# Designing a minibinder against a phage head-tail adapter protein

The target, a phage head-tail adapter protein or one domain of it: MRLLAGLFEGVESETPYGGRAVSWNALGSVWLKPGPRHRREKSEPGGARTSETMAAEARADPRLTEDRVLRFGGADWRIRSAETVGGIAILTLERTT

The starting binder, 63 residues long: SLGMSEEEAMEELKRLLPEVADRSVSDLSEEDLQNLLDVNRQNPIRAAIIRRLIEFKRAKAAQ

Folding the sequences together gives this model.
Amino acid sequence: MRLLAGLFEGVESETPYGGRAVSWNALGSVWLKPGPRHRREKSEPGGARTSETMAAEARADPRLTEDRVLRFGGADWRIRSAETVGGIAILTLERTT
Amino acid sequence: SLGMSEEEAMEELKRLLPEVADRSVSDLSEEDLQNLLDVNRQNPIRAAIIRRLIEFKRAKAAQ
């Protein structure tokens, strides 16, 4: 099943305090085939921590690069890795919201 | 964009957005259209067409 996701990029700027800030610019949209989803919980001193990743596929697209964000399903998914094989982008996504 | 039929709105969207040029309105869910609106919100022509298509989706779902 395919869905249409929004694609965003981070733009770094210098803050008035000398640090760095990131703003998010819309780049367009991408047809996405969501794949297997994994939720990982790790028990540590101070409490449990949850992370969530998803495999996904898209048509090869030079805009699909590490640290850009795909928005779909009511959540933001950061591109952790992107690999092109035979005209297909193979993505590992990490949920940030 | 006021008064556009569903077919007219979809044809105009196809002209403006290559990623949907080979799709029909039935290929786009309301969620797909909402995601498309989010990345096109600052383009008033595109946003109006997408909102019109969302209206048609909602009207059909209410039947």
């Amino acid at each position: 099943m395919r869905l249409l996701a929004g694609l965003f990029e981070g733009v770094e700027s210098e803050t008035p305090y000398g640090g760095r800030a990131v703003s998010w610019n819309a780049l367009g949209s991408v047809w996405l085939k969501p794949g297997p989803r994994h939720r990982r919980e790790k028990s540590e001193p101070g409490g449990a921590r949850t992370s969530e990743t998803m495999a996904a596929e898209a048509r090869a697209d030079p805009r699909l690069t590490e640290d850009r964000v795909l928005r779909f399903g009511g959540a933001d998914w950061r591109i952790r890795s992107a690999e092109t094989v035979g005209g297909i982008a193979i993505l590992t996504l990490e949920r940030t919201t | 964009s006021l008064g556009m039929s569903e077919e007219e709105a979809m044809e105009e969207l196809k002209r403006l957005l290559p990623e949907v040029a080979d799709r029909s309105v039935s290929d786009l869910s309301e969620e797909d259209l909402q995601n498309l609106l989010d990345v096109n919100r600052q383009n008033p022509i595109r946003a109006a067409i997408i909102r019109r298509l969302i209206e048609f989706k909602r009207a059909k779902a209410a039947q």

The target site consisted mainly of strands, offering the hydrophobic side chains of Leu4 and Trp31, accessible backbone groups, and nearby arginines. In the binder's loop, Glu19 hydrogen-bonded to target Ser29 and Trp31, while Arg23 and Leu28 lay against that tryptophan. In its second helix, Asp32 and Asn35 hydrogen-bonded to the backbone of target Leu4.

All structures and outcomes described here were computed, and none was measured. Each variant was made from the best design so far, called the template, and compared with it. Residues belong to the binder unless assigned to the target.

## 1. Asn35Thr

According to the structural model, Asn35Thr greatly increased binding. This helix position gave up its hydrogen bond to the target Leu4 backbone and instead packed against target Leu4 and Ala5, while Val39 lost contact with target Gly6 and Phe8. Threonine's compact, methyl-bearing side chain probably suited the strand surface better than an amide. The variant became the template.

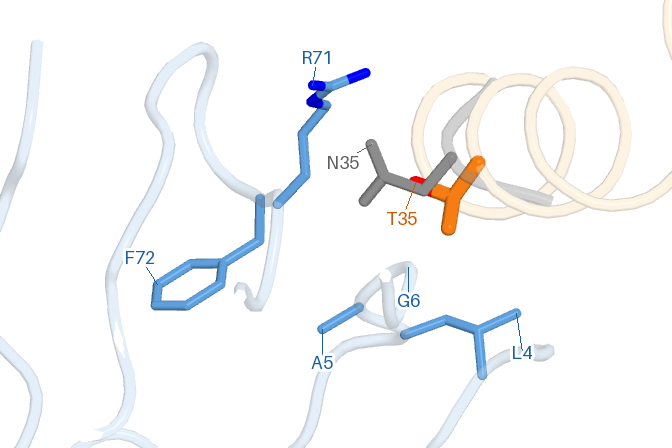
Asn35Thr beside target Leu4, Ala5 and Gly6, with the old side chain gray, the new one orange and target residues blue. Each close-up shows one of several predicted models, with close polar atoms joined by dashes; the text follows the consensus of the predictions, so the two can differ.

## 2. Val20Glu

The Val20Glu variant was predicted to perform worse than the template. The loop valine had only grazed target Trp31. Glutamate packed against target Leu4 and hydrogen-bonded to target Ser29 and Trp31, but Glu19 lost its bond to that serine and Arg23 left the tryptophan. These losses may have outweighed the gains, which included a salt bridge from Asp22 to target Arg2. The swap was dropped.

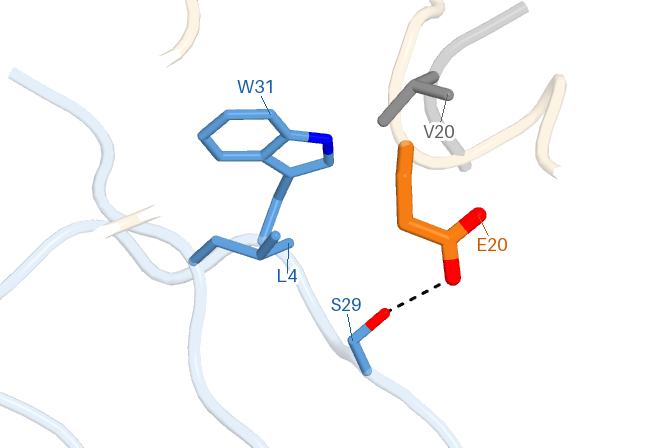
Val20Glu with target Leu4, Ser29 and Trp31.

## 3. Val20Leu

With Val20Leu, the binder likely ranked far below the template. No reliable bound arrangement emerged, so contacts could not explain why a slightly larger hydrophobic residue fared so poorly near target Trp31.

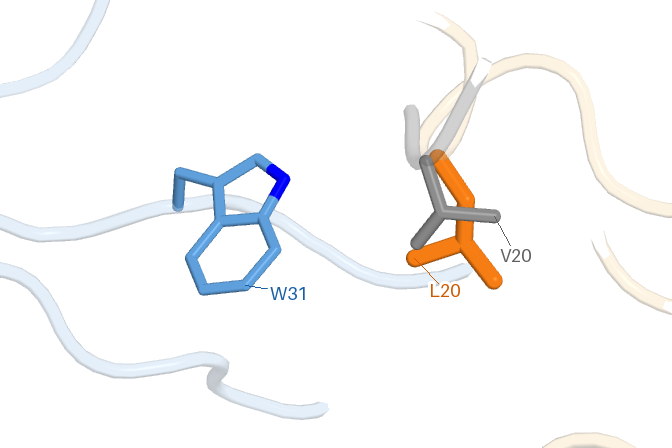
Val20Leu beside target Trp31.

## 4. Glu31Asp/Gln34Arg/Val39Ala

In the model, Glu31Asp/Gln34Arg/Val39Ala sharply decreased binding. Glu31 had hydrogen-bonded to the target Gly73 backbone and Val39 had rested on target Gly28, whereas Gln34 had no lasting partner. Shorter side chains at 31 and 39 might have fallen short of the target, but the complex was uncertain and no single swap could be blamed.

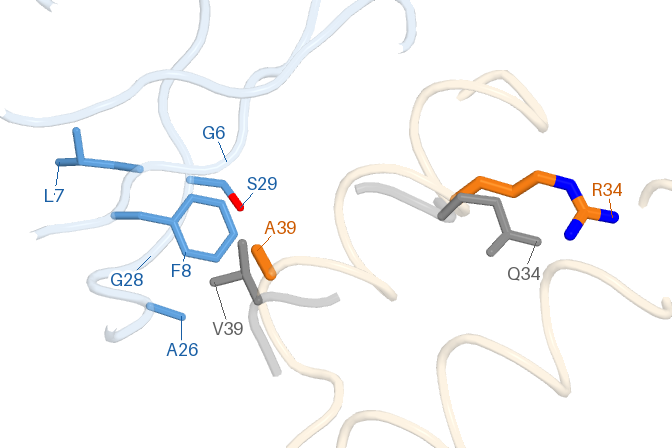
Val39Ala and Gln34Arg with target Gly6, Phe8, Ala26 and Gly28.

## 5. Arg23Lys

The Arg23Lys variant was predicted to outperform the template. Lysine lay against target Trp31 as arginine had, and Val39 regained target Phe8. Both side chains can place a hydrocarbon stem and a positive charge beside an aromatic ring, so the local contacts did not clearly explain the gain. The swap joined Thr35 in the template.

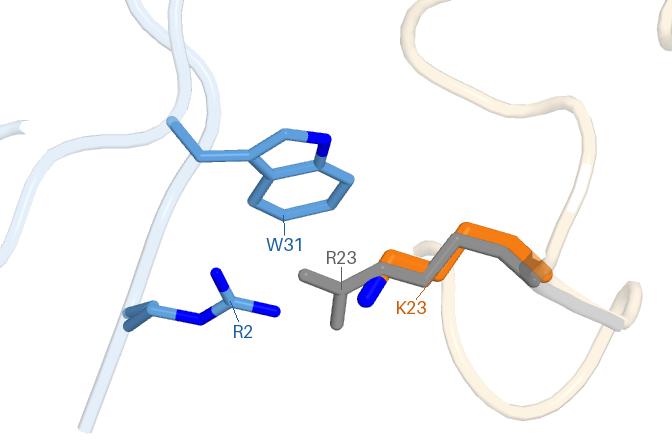
Arg23Lys with target Arg2 and Trp31.

## 6. Val20Glu

With Val20Glu, now alongside Lys23, the binder likely ranked far below the template. Glutamate again replaced valine's glancing contact with target Trp31 by reaching target Leu4 and Ser29, and Glu19 again lost its bond to the serine. In this arrangement, the neighboring glutamates apparently competed for one partner. Valine stayed.

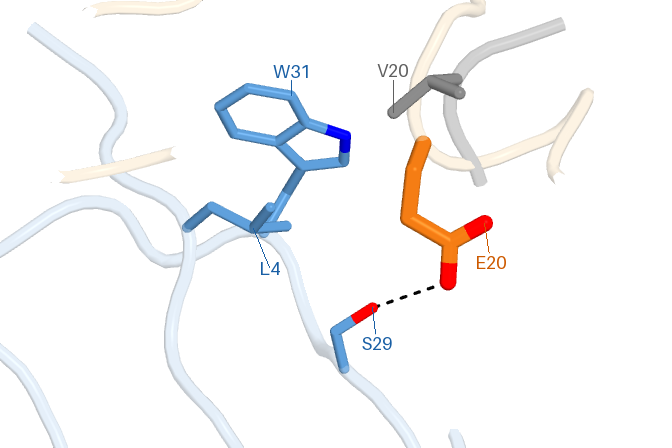
Val20Glu near target Leu4, Ser29 and Trp31.

## 7. Asp32Glu

According to the model, Asp32Glu greatly decreased binding. Glutamate preserved the packing against target Leu4 and Trp31 but lost the hydrogen bond to the leucine's backbone. Because the charge was unchanged, the extra methylene probably misplaced the carboxylate in this template.

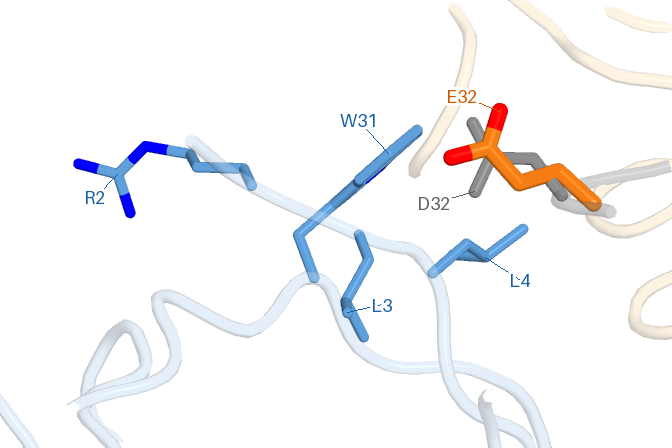
Asp32Glu with target Arg2, Leu3, Leu4 and Trp31.

## 8. Glu19Pro

The Glu19Pro variant was predicted to perform much worse than the template. Glutamate had made a hydrogen bond to target Ser29 and a backbone hydrogen bond to target Trp31, while proline merely brushed target Arg59. Pro18 took over the backbone bond, suggesting that the loop had shifted around a rigid residue with no amide hydrogen.

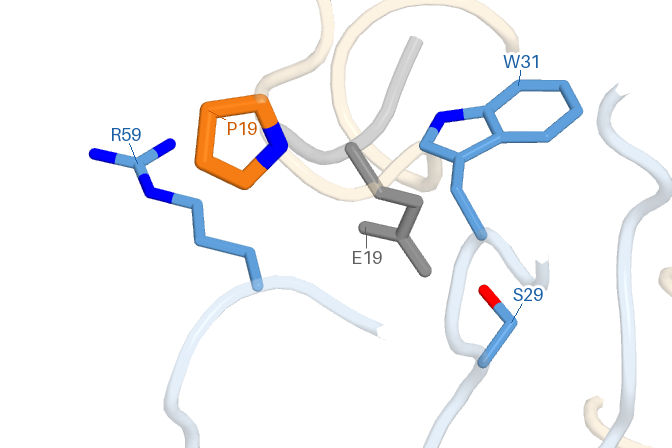
Glu19Pro with target Ser29, Trp31 and Arg59.

## 9. Asp32Ser

With Asp32Ser, the binder likely ranked below the template. Serine still touched target Leu4 but lost both the bond to its backbone and the contact with target Trp31. A shorter and a longer replacement had now each forfeited that bond, suggesting that it mattered.

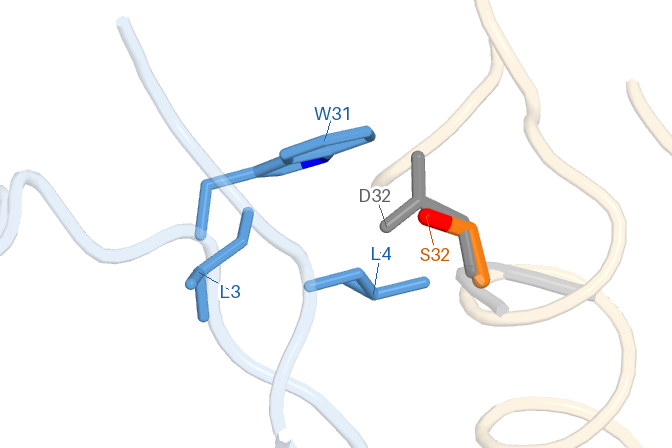
Asp32Ser with target Leu3, Leu4 and Trp31.

## 10. Glu19Arg

Glu19Arg greatly decreased modelled binding, and the binder could not be placed reliably. The swap removed the acidic partner of target Ser29 and introduced a positive charge near an arginine-bearing surface, making repulsion a plausible but unconfirmed cause.

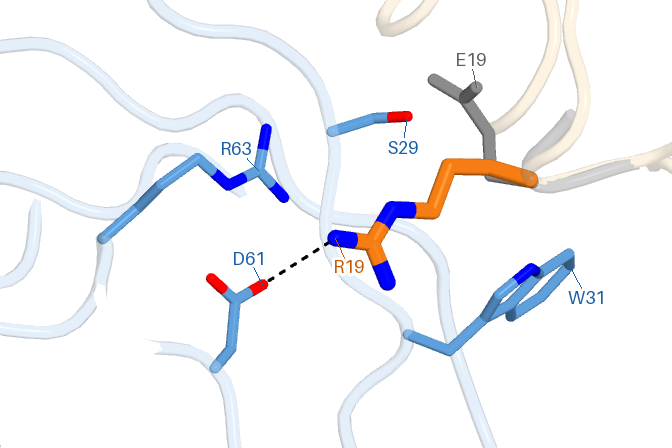
Glu19Arg with target Ser29, Trp31, Asp61 and Arg63.

## 11. Arg15Lys/Val20Glu/Asp32Glu

The Arg15Lys/Val20Glu/Asp32Glu variant was predicted to perform better than the template. Glu20 now formed a salt bridge with target Arg59, and Glu32 kept the bond to the target Leu4 backbone while packing against target Leu3 and Leu4. Leu17 gained contact with target Leu4 and Trp31, and Pro18 with target Leu4. Meanwhile, Glu19 released target Ser29 and Thr35 left target Leu4.

Two swaps that had been unfavorable alone thus found different contacts in combination, apparently because the loop had resettled. Position 15, in the first helix, had no persistent target contact before or after, but an indirect contribution could not be excluded. All three swaps were carried forward.

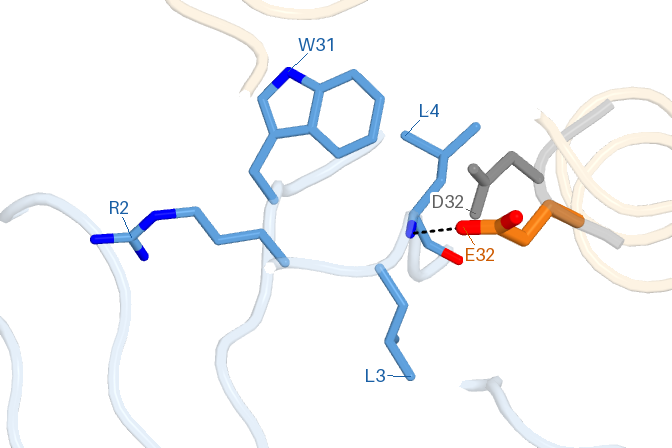
Asp32Glu among target Arg2, Leu3, Leu4 and Trp31.

## 12. Glu20Val/Glu32Asp/Thr35Asn

With Glu20Val/Glu32Asp/Thr35Asn, which restored three starting residues, the binder likely ranked far below the template. Asp32 and Asn35 both bonded to the target Leu4 backbone, but the salt bridge to target Arg59 vanished, as did the newly gained packing of Leu17 and Pro18. Additional backbone hydrogen bonding seemingly could not make up for those losses.

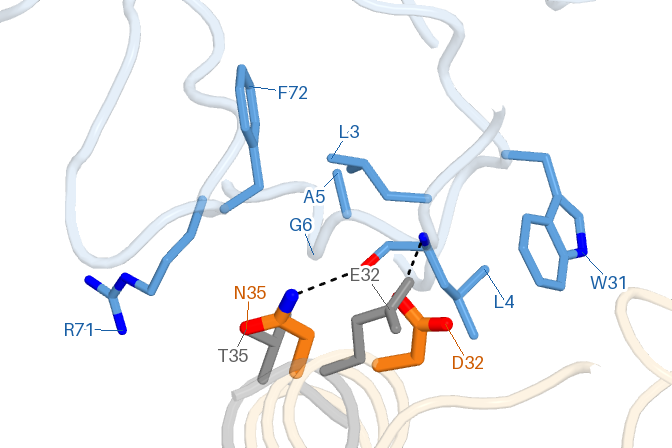
Thr35Asn and Glu32Asp with target Leu3, Leu4, Ala5 and Trp31.

## 13. Ala21Leu/Leu28Tyr/Leu36Phe

In the model, Ala21Leu/Leu28Tyr/Leu36Phe severely weakened binding. Ala21 had touched target Trp31, Leu36 target Leu4, and Leu28 both. Every swap added bulk where the surfaces already met, so crowding was plausible, although there was no dependable complex to confirm it or to separate the swaps.

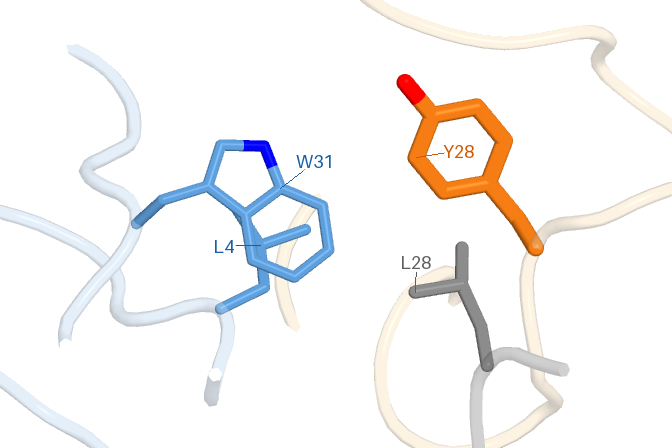
Leu28Tyr with target Leu4 and Trp31.

## 14. Leu17Gln/Glu31Gln/Val39Arg

The Leu17Gln/Glu31Gln/Val39Arg variant was predicted to perform far worse than the template, and its binding geometry was unresolved. The swaps made a hydrophobic partner of target Leu4 and Trp31 polar, neutralized the residue bonded to target Gly73 and Gly74, and put a long cation where valine had met target Gly28. Any of these could have contributed.

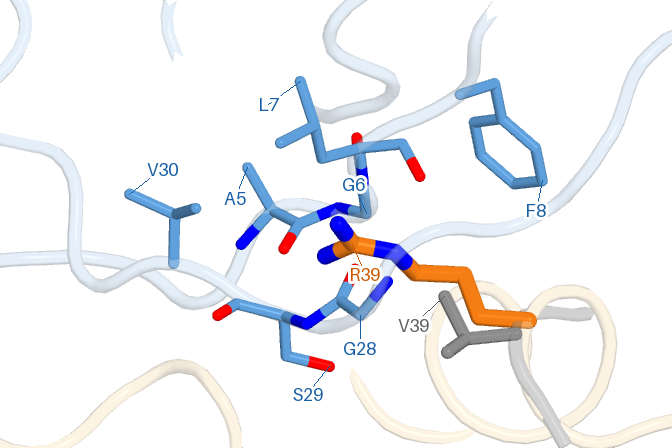
Val39Arg, superimposed on the template's pose, with target Gly6, Phe8 and Gly28.

## 15. Leu17Ile

With Leu17Ile, the binder likely ranked far below the template. Isoleucine kept contact with target Leu4 but lost target Trp31. Ala21 also left the tryptophan, and Pro18 left target Leu4 and Val30, although Glu20 gained contacts with target Arg2 and Trp31. The two residues are isomers, so branching closer to the backbone probably disturbed the loop's fit.

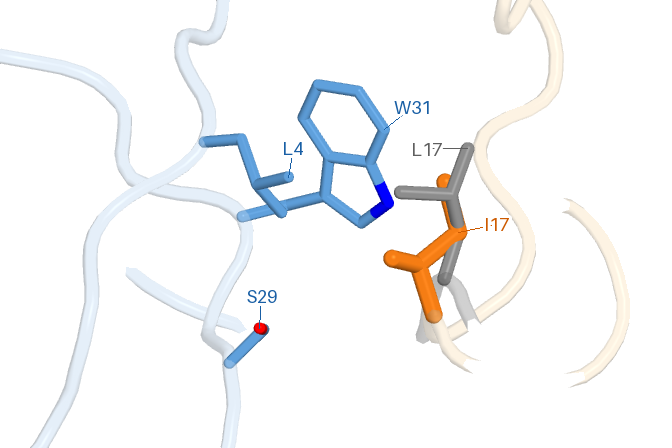
Leu17Ile with target Leu4, Ser29 and Trp31.

## 16. Glu20Trp

According to the model, Glu20Trp greatly decreased binding. Tryptophan spread across target Arg2, Trp31, Ala58 and Arg59, but the salt bridge was lost and Pro18 withdrew from target Leu4 and Val30. Broader contact apparently did not replace charge pairing and a well-seated loop.

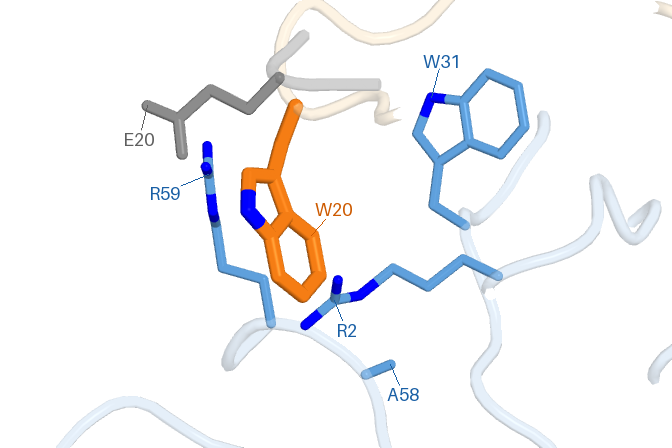
Glu20Trp with target Arg2, Trp31, Ala58 and Arg59.

## The final design and the target's preferences

The best design was variant 11, which carried Arg15Lys/Val20Glu/Arg23Lys/Asp32Glu/Asn35Thr and was predicted to bind far better than the starting binder.

Its sequence: SLGMSEEEAMEELKKLLPEEADKSVSDLSEEELQTLLDVNRQNPIRAAIIRRLIEFKRAKAAQ

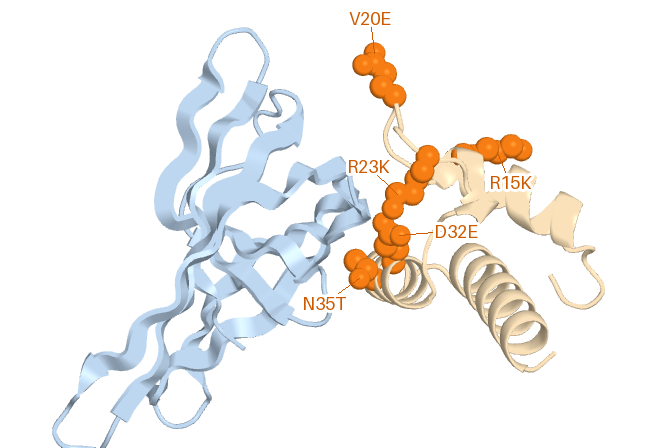
The final complex, with the target pale blue, the binder pale orange and side chains that differ from the start as orange spheres.

The predictions favored closely fitted hydrophobic cover for target Leu4 and Trp31, supplied by Leu17, Pro18, Ala21, Leu28 and Leu36, with lysine preferred to arginine at 23. Around this patch, Glu20, Asp22 and Asp38 paired with target Arg59, Arg2 and Arg71, respectively, although the two aspartates were never varied. Along the second helix, the models favored carboxylates able to reach the target backbone at 31 and 32, and compact side chains at 35 and 39. The evidence for 21, 28, 31, 36 and 39 came only from combined swaps.

The predictions argued against isoleucine at 17, proline or arginine at 19, large hydrophobic residues at 20, serine at 32, and enlarging several packed residues at once. Glutamates at 20 and 32 were favored only when introduced together with Lys15, so neither should be expected to help on its own.